Single mutations in a nanobody directed at an Acinetobacter tetratricopeptide repeat protein

The target was a tetratricopeptide repeat protein from Acinetobacter, possibly one domain of it: MNLKEAKEIFEQAIEANRNDNIDKAIELFSQIGKTSNEMKEIYAKAQLNLGNLLSDLKRFSEAEQAYKNVLRADRVESYASAQFNLG

The starting nanobody, numbered sequentially rather than by an antibody scheme, was: QVKLQESGGGLVQPGGSLRLSCASSVPLSIFDEIGWYRQAPGKQRELVAGIIRGSGNNYADSVKGRFTISRDDAKNTVFLQMNSLTTEDTAVYYCNAKTFSDGIIRKYWGQGTQVTVSS

The two are predicted to dock like this:
Amino acid sequence: MNLKEAKEIFEQAIEANRNDNIDKAIELFSQIGKTSNEMKEIYAKAQLNLGNLLSDLKRFSEAEQAYKNVLRADRVESYASAQFNLG
Amino acid sequence: QVKLQESGGGLVQPGGSLRLSCASSVPLSIFDEIGWYRQAPGKQRELVAGIIRGSGNNYADSVKGRFTISRDDAKNTVFLQMNSLTTEDTAVYYCNAKTFSDGIIRKYWGQGTQVTVSS
């Protein structure tokens, strides 16, 4: 998966959330992997969104795992957001 | 640090009215969406009414014409006026707000307020 393909999946996940298709949004965000350094930022955003959606569904163990993935992928801005959400 | 606090719930007879309030710890202009959901025992949580930035107000079909959502930006408060209540409106009502900044979805929930419509 290249960056262009990841951006397309990311936008589809955002749209799925807007249409209240939360399970689909989770599935789509989960498809974005950290396969290269250029993918780090979009991967961190995808994992942060995944954590937020899972937390909203009270799937806290899965949410925690997603937030931990953010901490490894983006050490500055995403770390601050993930630490806040882990609470 | 966003906190949403509902109030105004209670017991009311069929045909009666209630006004729910949701106080926000931050200005309402921060939110892209804010509104009300409800959950009856054994049912899924459902949208009741919402205010969407740039699009206006939306309502569930089951409440159109009976419920009105409004906001007071000076008081950081959103309201749900509920008229012509029936037993089918009995539920816990939750205030909810959403932001979509920088590609990040954030959702905030209040603790809920019980509305019981019973004779």
């Amino acid at each position: 998966m290249n960056l262009k393909e990841a951006k397309e999946i990311f936008e589809q996940a955002i749209e799925a959330n807007r249409n209240d298709n939360i399970d689909k949004a989770i599935e789509l965000f989960s498809q974005i992997g950290k396969t290269s350094n250029e993918m780090k930022e979009i991967y961190a955003k995808a994992q942060l969104n995944l954590g937020n959606l899972l937390s909203d569904l009270k799937r806290f163990s899965e949410a925690e795992q997603a937030y931990k993935n953010v901490l490894r992928a983006d050490r500055v801005e995403s770390y601050a957001s993930a630490q806040f959400n882990l609470g | 640090q966003v906190k949403l606090q509902e109030s105004g719930g209670g017991l009311v007879q069929p045909g009666g009215s209630l006004r729910l309030s949701c106080a926000s710890s931050v200005p309402l202009s921060i939110f892209d969406e804010i509104g009300w959901y409800r959950q009856a025992p054994g049912k899924q949580r459902e949208l009741v009414a919402g205010i969407i930035r740039g699009s206006g107000n939306n309502y569930a079909d089951s409440v159109k014409g009976r419920f009105t959502i409004s906001r007071d930006d000076a008081k950081n408060t959103v309201f749900l006026q509920m008229n012509s209540l029936t037993t089918e409106d009995t539920a816990v009502y939750y205030c909810n707000a959403k932001t979509f900044s920088d590609g990040i979805i954030r959702k905030y929930w209040g603790q809920g307020t019980q509305v019981t419509v019973s004779s």

All structures and binding effects described here, however plausible, were computed rather than measured.

The first trial introduced Gly103Ser into the binder's CDR3, and the predicted outcome was a large loss of affinity. Gly103 had formed a backbone hydrogen bond with the target's Asn49, whereas the serine variant could not be placed on the target with confidence. Glycine allows close approach and backbone angles that other residues resist, and either property may have mattered here.

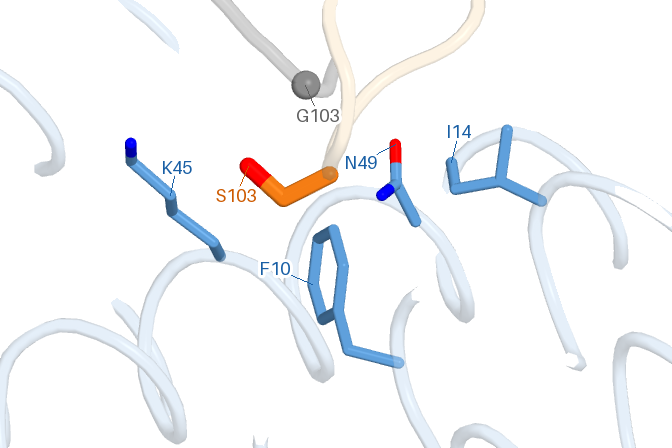
Gly103Ser laid onto the earlier design's pose near target Phe10, Ile14, Lys45 and Asn49, with the old side chain in gray, the new in orange and target residues in blue. Throughout, dashed lines are the polar contacts of just the one model drawn; a bond that most other predictions lack is treated as absent in the text.

When Gly103Ala was introduced into the starting design, binding was predicted to weaken greatly. Again, no reliable pose replaced the one in which glycine bonded to Asn49. Since alanine adds only a methyl group, serine's hydroxyl was unlikely to have been the sole difficulty.

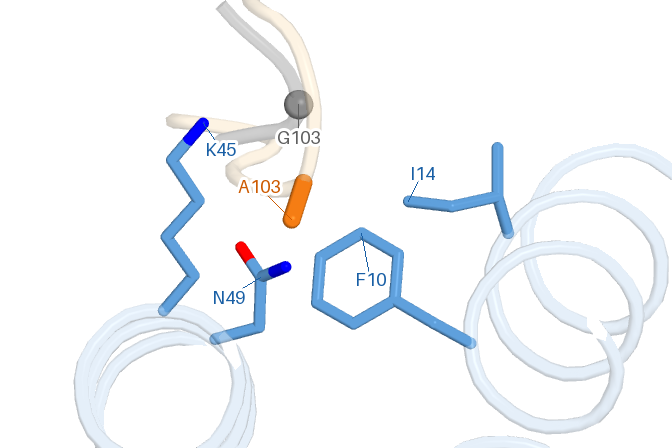
Gly103Ala laid onto the earlier design's pose, with target Phe10, Ile14, Lys45 and Asn49.

Ile104Arg, at the next CDR3 position, was modelled as a probable severe impairment. The isoleucine had rested against the target's Lys45 and Leu48, and the arginine variant had no dependable pose. A long, positive side chain would plausibly suit neither the leucine's hydrocarbon surface nor the lysine's like charge.

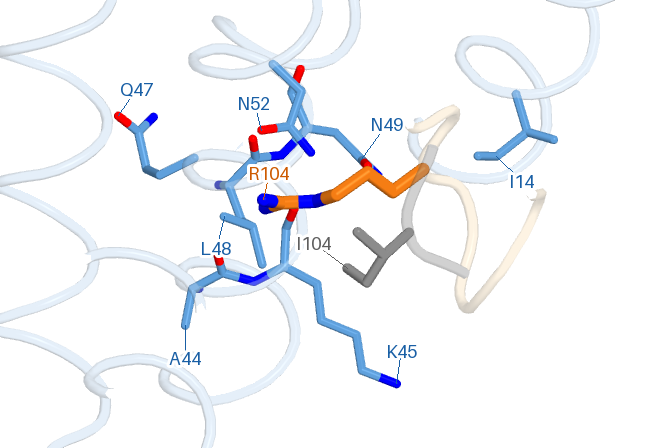
Ile104Arg laid onto the earlier design's pose, with target residues including Lys45, Leu48, Asn49 and Asn52.

For Gly103Tyr, the prediction was a large drop in affinity. The placement of the binder became uncertain, so nothing showed whether the backbone bond to Asn49 could survive or the aromatic ring could find a partner.

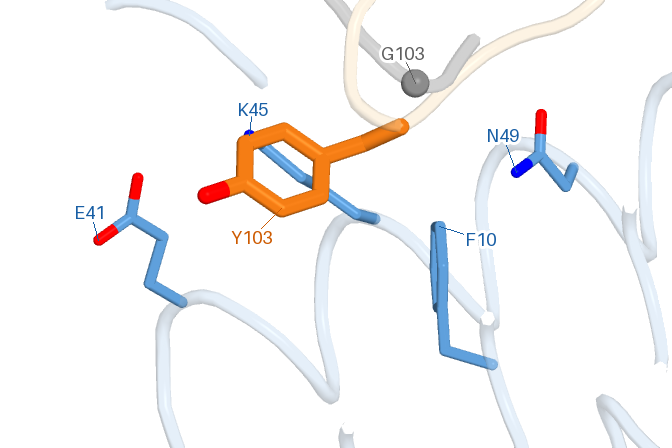
Gly103Tyr laid onto the earlier design's pose, with target Phe10, Glu41, Lys45 and Asn49.

With Ile105Ser in CDR3, binding was expected to become much weaker. Ile105 had packed against the target's Ile14, Asn17, Phe29 and Asn49 while its backbone hydrogen-bonded to Asn49 and Asn52. The variant gave no trustworthy pose, presumably because a small polar residue could not fill this partly hydrophobic pocket.

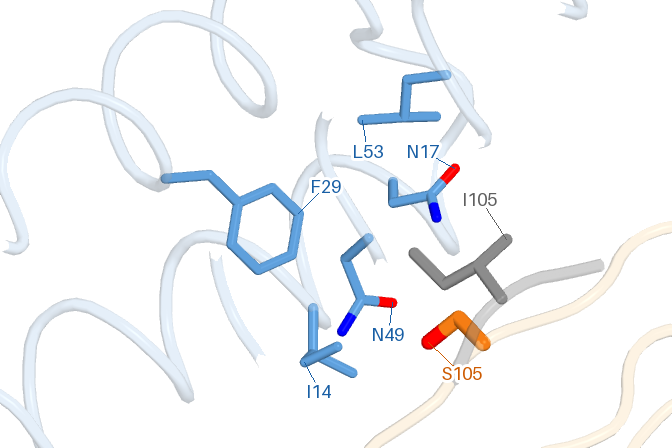
Ile105Ser with target Ile14, Asn17, Phe29, Asn49 and Leu53.

Arg106Asn, also in CDR3, probably made no difference to predicted binding. The arginine's hydrogen bond to the target's Ser81 gave way to one from asparagine to Asn52, and the binder's Ile105 lost its packing against Phe29 and Asn49. The Ser81 bond therefore appeared replaceable, and the starting design remained the current lead.

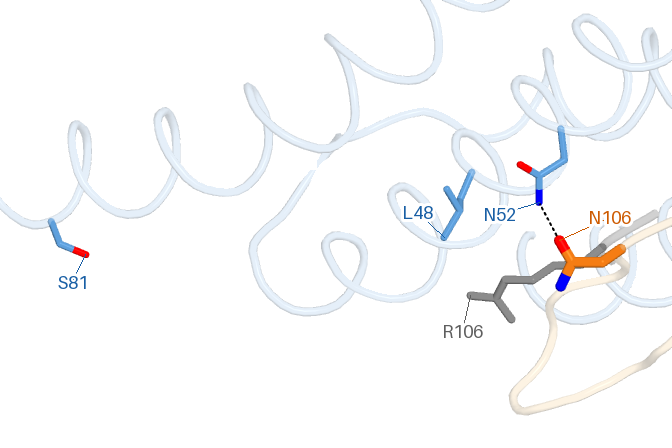
Arg106Asn with target Leu48, Asn52 and Ser81.

The predicted result of Ile105Trp was a loss of affinity, though less severe than with serine. No convincing arrangement took the place of the isoleucine's packing and backbone bonds. Tryptophan is hydrophobic but broad and rigid, so the two substitutions together suggested that the pocket selected for size and shape as well as nonpolar character.

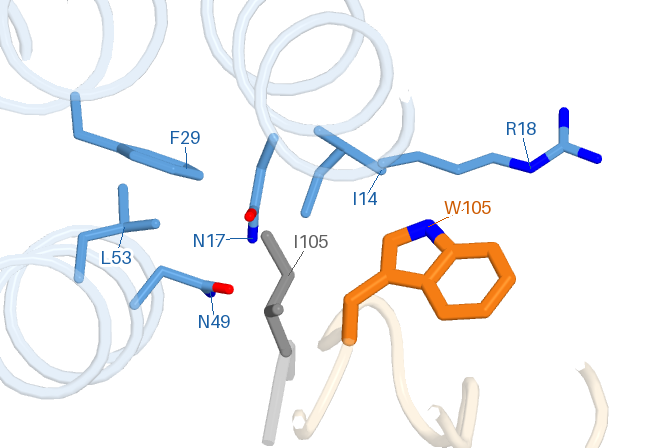
Ile105Trp with target Ile14, Asn17, Arg18, Phe29, Asn49 and Leu53.

When Phe100Leu was made in CDR3, the modelled binding weakened. Phe100 had only grazed the target's Asn17, yet the leucine variant could not be positioned reliably. So marginal a contact did not explain the loss.

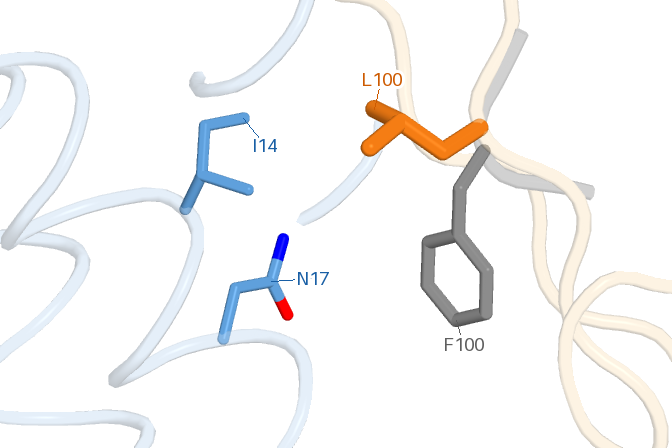
Phe100Leu with target Ile14 and Asn17.

Ile104Leu emerged as a probable large setback for predicted binding. In place of the isoleucine's fit against Lys45 and Leu48, there was only an uncertain pose. Leucine has the same composition but branches one carbon farther from the backbone, which suggested that hydrophobicity alone was insufficient here.

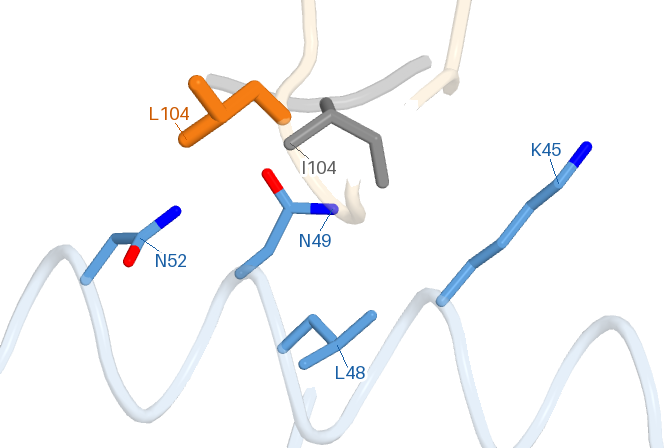
Ile104Leu with target Lys45, Leu48, Asn49 and Asn52.

For Lys107Arg in CDR3, the predicted outcome was a gain of affinity. Lysine had made a hydrogen bond to the target's Asn17 and a salt bridge with Asp56. Arginine kept both, added a salt bridge with Asp20 and packed against Ile22 and Asp56, while the binder's framework residue Tyr37 gained a hydrogen bond and packing with Asp20. The flat guanidinium group donates hydrogen bonds in several directions, which probably let it span both aspartates. This variant became the current lead, and Arg107 was carried forward.

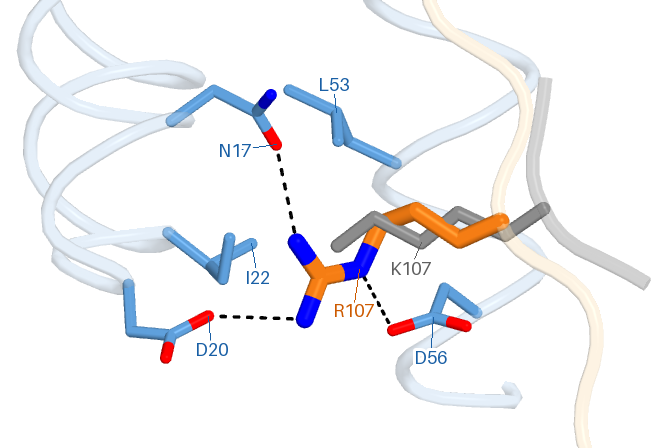
Lys107Arg with target Asn17, Asp20, Ile22, Leu53 and Asp56.

When Ile104Gln was introduced into the current lead, binding was predicted to weaken sharply. The isoleucine's contacts with Lys45 and Leu48 had no dependable counterpart, as the pose was unresolved. Glutamine is uncharged, so repulsion could not be the general explanation at this position; what the substitutions shared was the loss of isoleucine's shape.

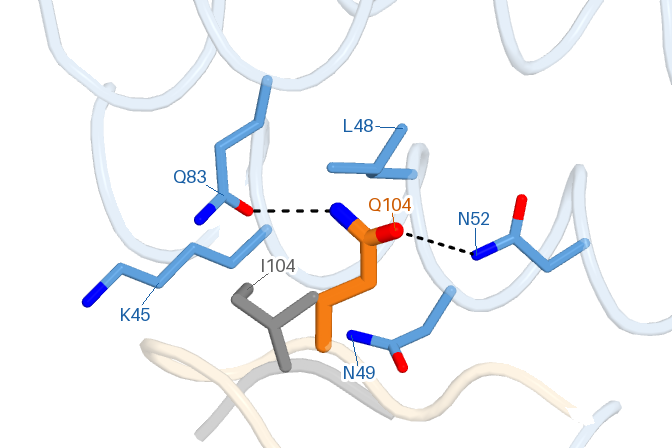
Ile104Gln with target Lys45, Leu48, Asn49, Asn52 and Gln83.

Ile104Leu, now tried alongside Arg107, was computed to be a probable major impairment. This time a pose was obtained, in which leucine lay against Leu48 and Asn49 rather than Lys45 and Leu48. The binder's Ile105 lost its packing with Phe29 and Asn49 and met Arg18, and Arg107 lost its contact with Ile22. New salt bridges from binder Glu33 to target Arg18 and from binder Lys98 to target Asp20 did not compensate. The altered branching seemed to have changed how the whole loop was seated.

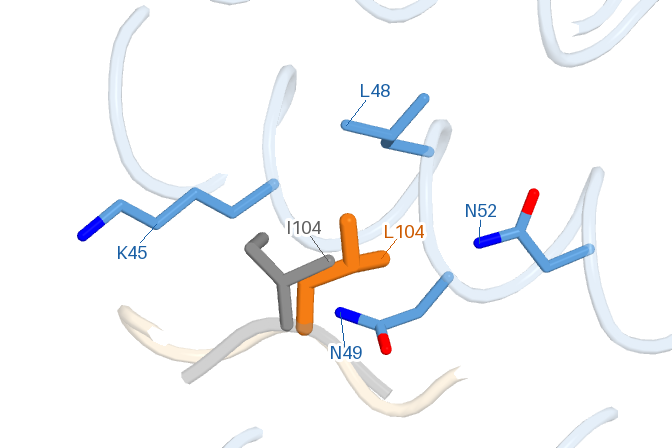
Ile104Leu with target Lys45, Leu48, Asn49 and Asn52.

For Arg53Ile in CDR2, the prediction was essentially no change in affinity. Neither residue made a persistent contact with the target, which probably explained why exchanging a charged side chain for a hydrophobic one mattered so little. The mutation was not retained.

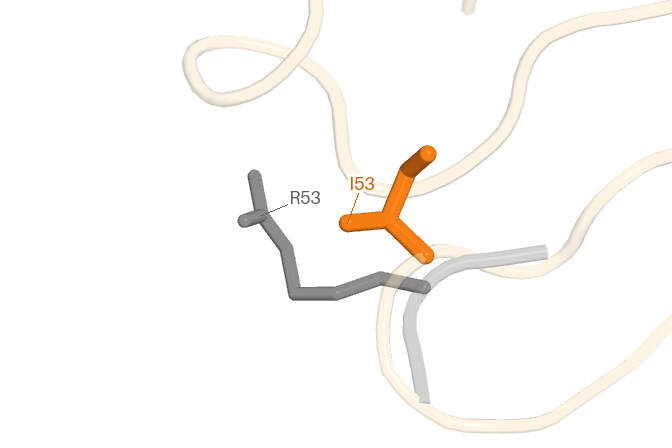
Arg53Ile, with no target residue near enough to be drawn.

With Gly103Phe added to the current lead, binding was expected to weaken. Phenylalanine preserved the backbone bond to Asn49 and packed against the target's Phe10. Salt bridges formed from binder Glu33 to Arg18 and from binder Lys98 to Asp20, and Arg107 gained a hydrogen bond to the backbone of Asn17. However, the binder's Asp102 lost its backbone bond to Lys45, and Ile105 no longer packed against Phe29 or Asn49. The aromatic contact may have softened the cost of replacing glycine, but it apparently came at the expense of the neighbouring residues' fit.

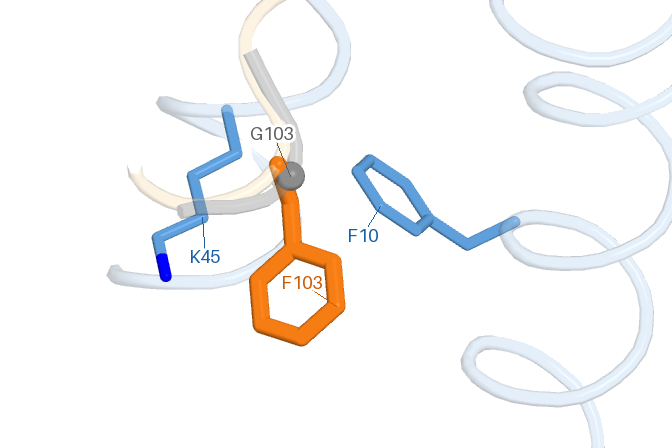
Gly103Phe with target Phe10 and Lys45.

Gly103Val was modelled as a probable large impairment relative to the current lead. The variant lacked a credible pose in which to assess the Asn49 bond. Small, polar, branched and aromatic replacements had now all scored below glycine, consistent with a loop that fitted best without a side chain at this point.

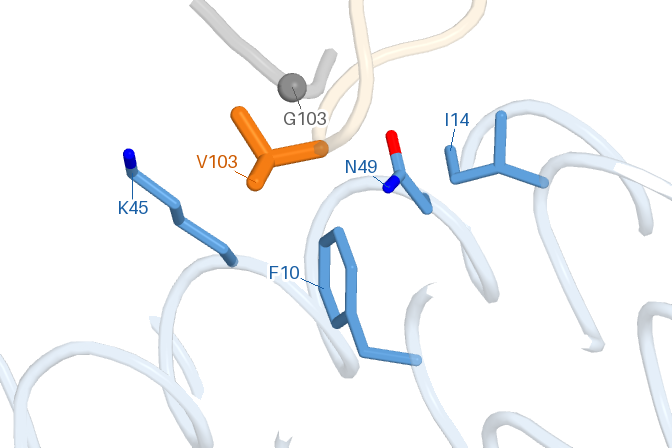
Gly103Val laid onto the earlier design's pose, with target Phe10, Ile14, Lys45 and Asn49.

For Phe100Asn, the predicted outcome was a large gain of affinity. Where phenylalanine had brushed the target's Asn17, asparagine made only slight contact with Ile14, so direct contacts did not account for the gain. The differences lay elsewhere in the binder: Lys98 formed a salt bridge with Asp20, Ile105 packed against Leu53, and Arg107 bonded to the backbone of Asn17. The Lys98 and Arg107 contacts had also appeared in poorer variants, but here Ile105 kept its packing with Phe29 and Asn49. Asparagine may have favoured a better loop conformation in a way that leucine had not, although leucine was tested only before Arg107 was present. This variant became the current lead.

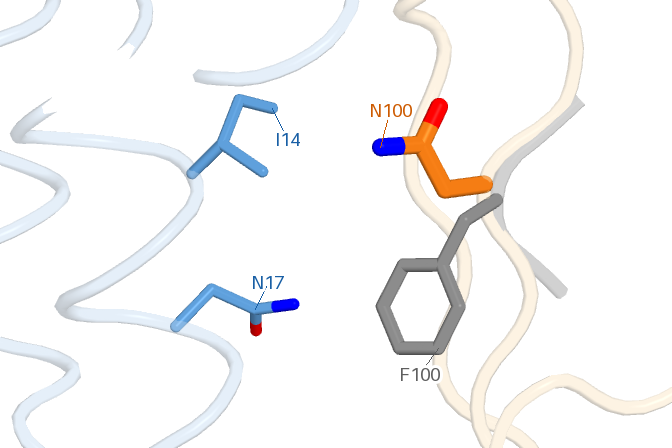
Phe100Asn with target Ile14 and Asn17.

The best design overall thus combined Lys107Arg and Phe100Asn. It had a confidently modelled interface and was predicted to bind far better than the starting nanobody.

Its sequence was: QVKLQESGGGLVQPGGSLRLSCASSVPLSIFDEIGWYRQAPGKQRELVAGIIRGSGNNYADSVKGRFTISRDDAKNTVFLQMNSLTTEDTAVYYCNAKTNSDGIIRRYWGQGTQVTVSS

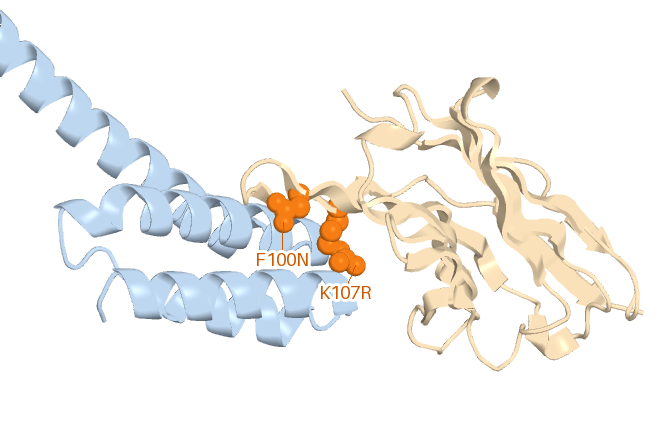
The final complex, with the target in pale blue, the binder in pale orange and the side chains that differ from the start as orange spheres.

Taken together, the predictions favoured a binder whose CDR3 lay closely along the target's helices, with backbone hydrogen bonds from Asp102 to Lys45, from Gly103 to Asn49, and from Ile105 to Asn49 and Asn52. They favoured glycine at binder position 103, isoleucine at 104 against Lys45 and Leu48, and isoleucine at 105 among Asn17, Phe29, Asn49 and Leu53. Charge pairing surrounded this core: Arg107 spanned the target's Asp20 and Asp56, Lys98 also paired with Asp20, and Asp102 paired with Lys45, while framework residues Tyr37 and Trp109 hydrogen-bonded to Asp20 and Asp56, respectively. At position 100, small, polar asparagine was preferred to the hydrophobic residues examined, whereas positions 53 and 106 each tolerated the one substitution tried. The predictions argued against adding a side chain at 103, reshaping 104 even conservatively, shrinking or enlarging 105, and accepting new peripheral salt bridges at the cost of the central loop's fit.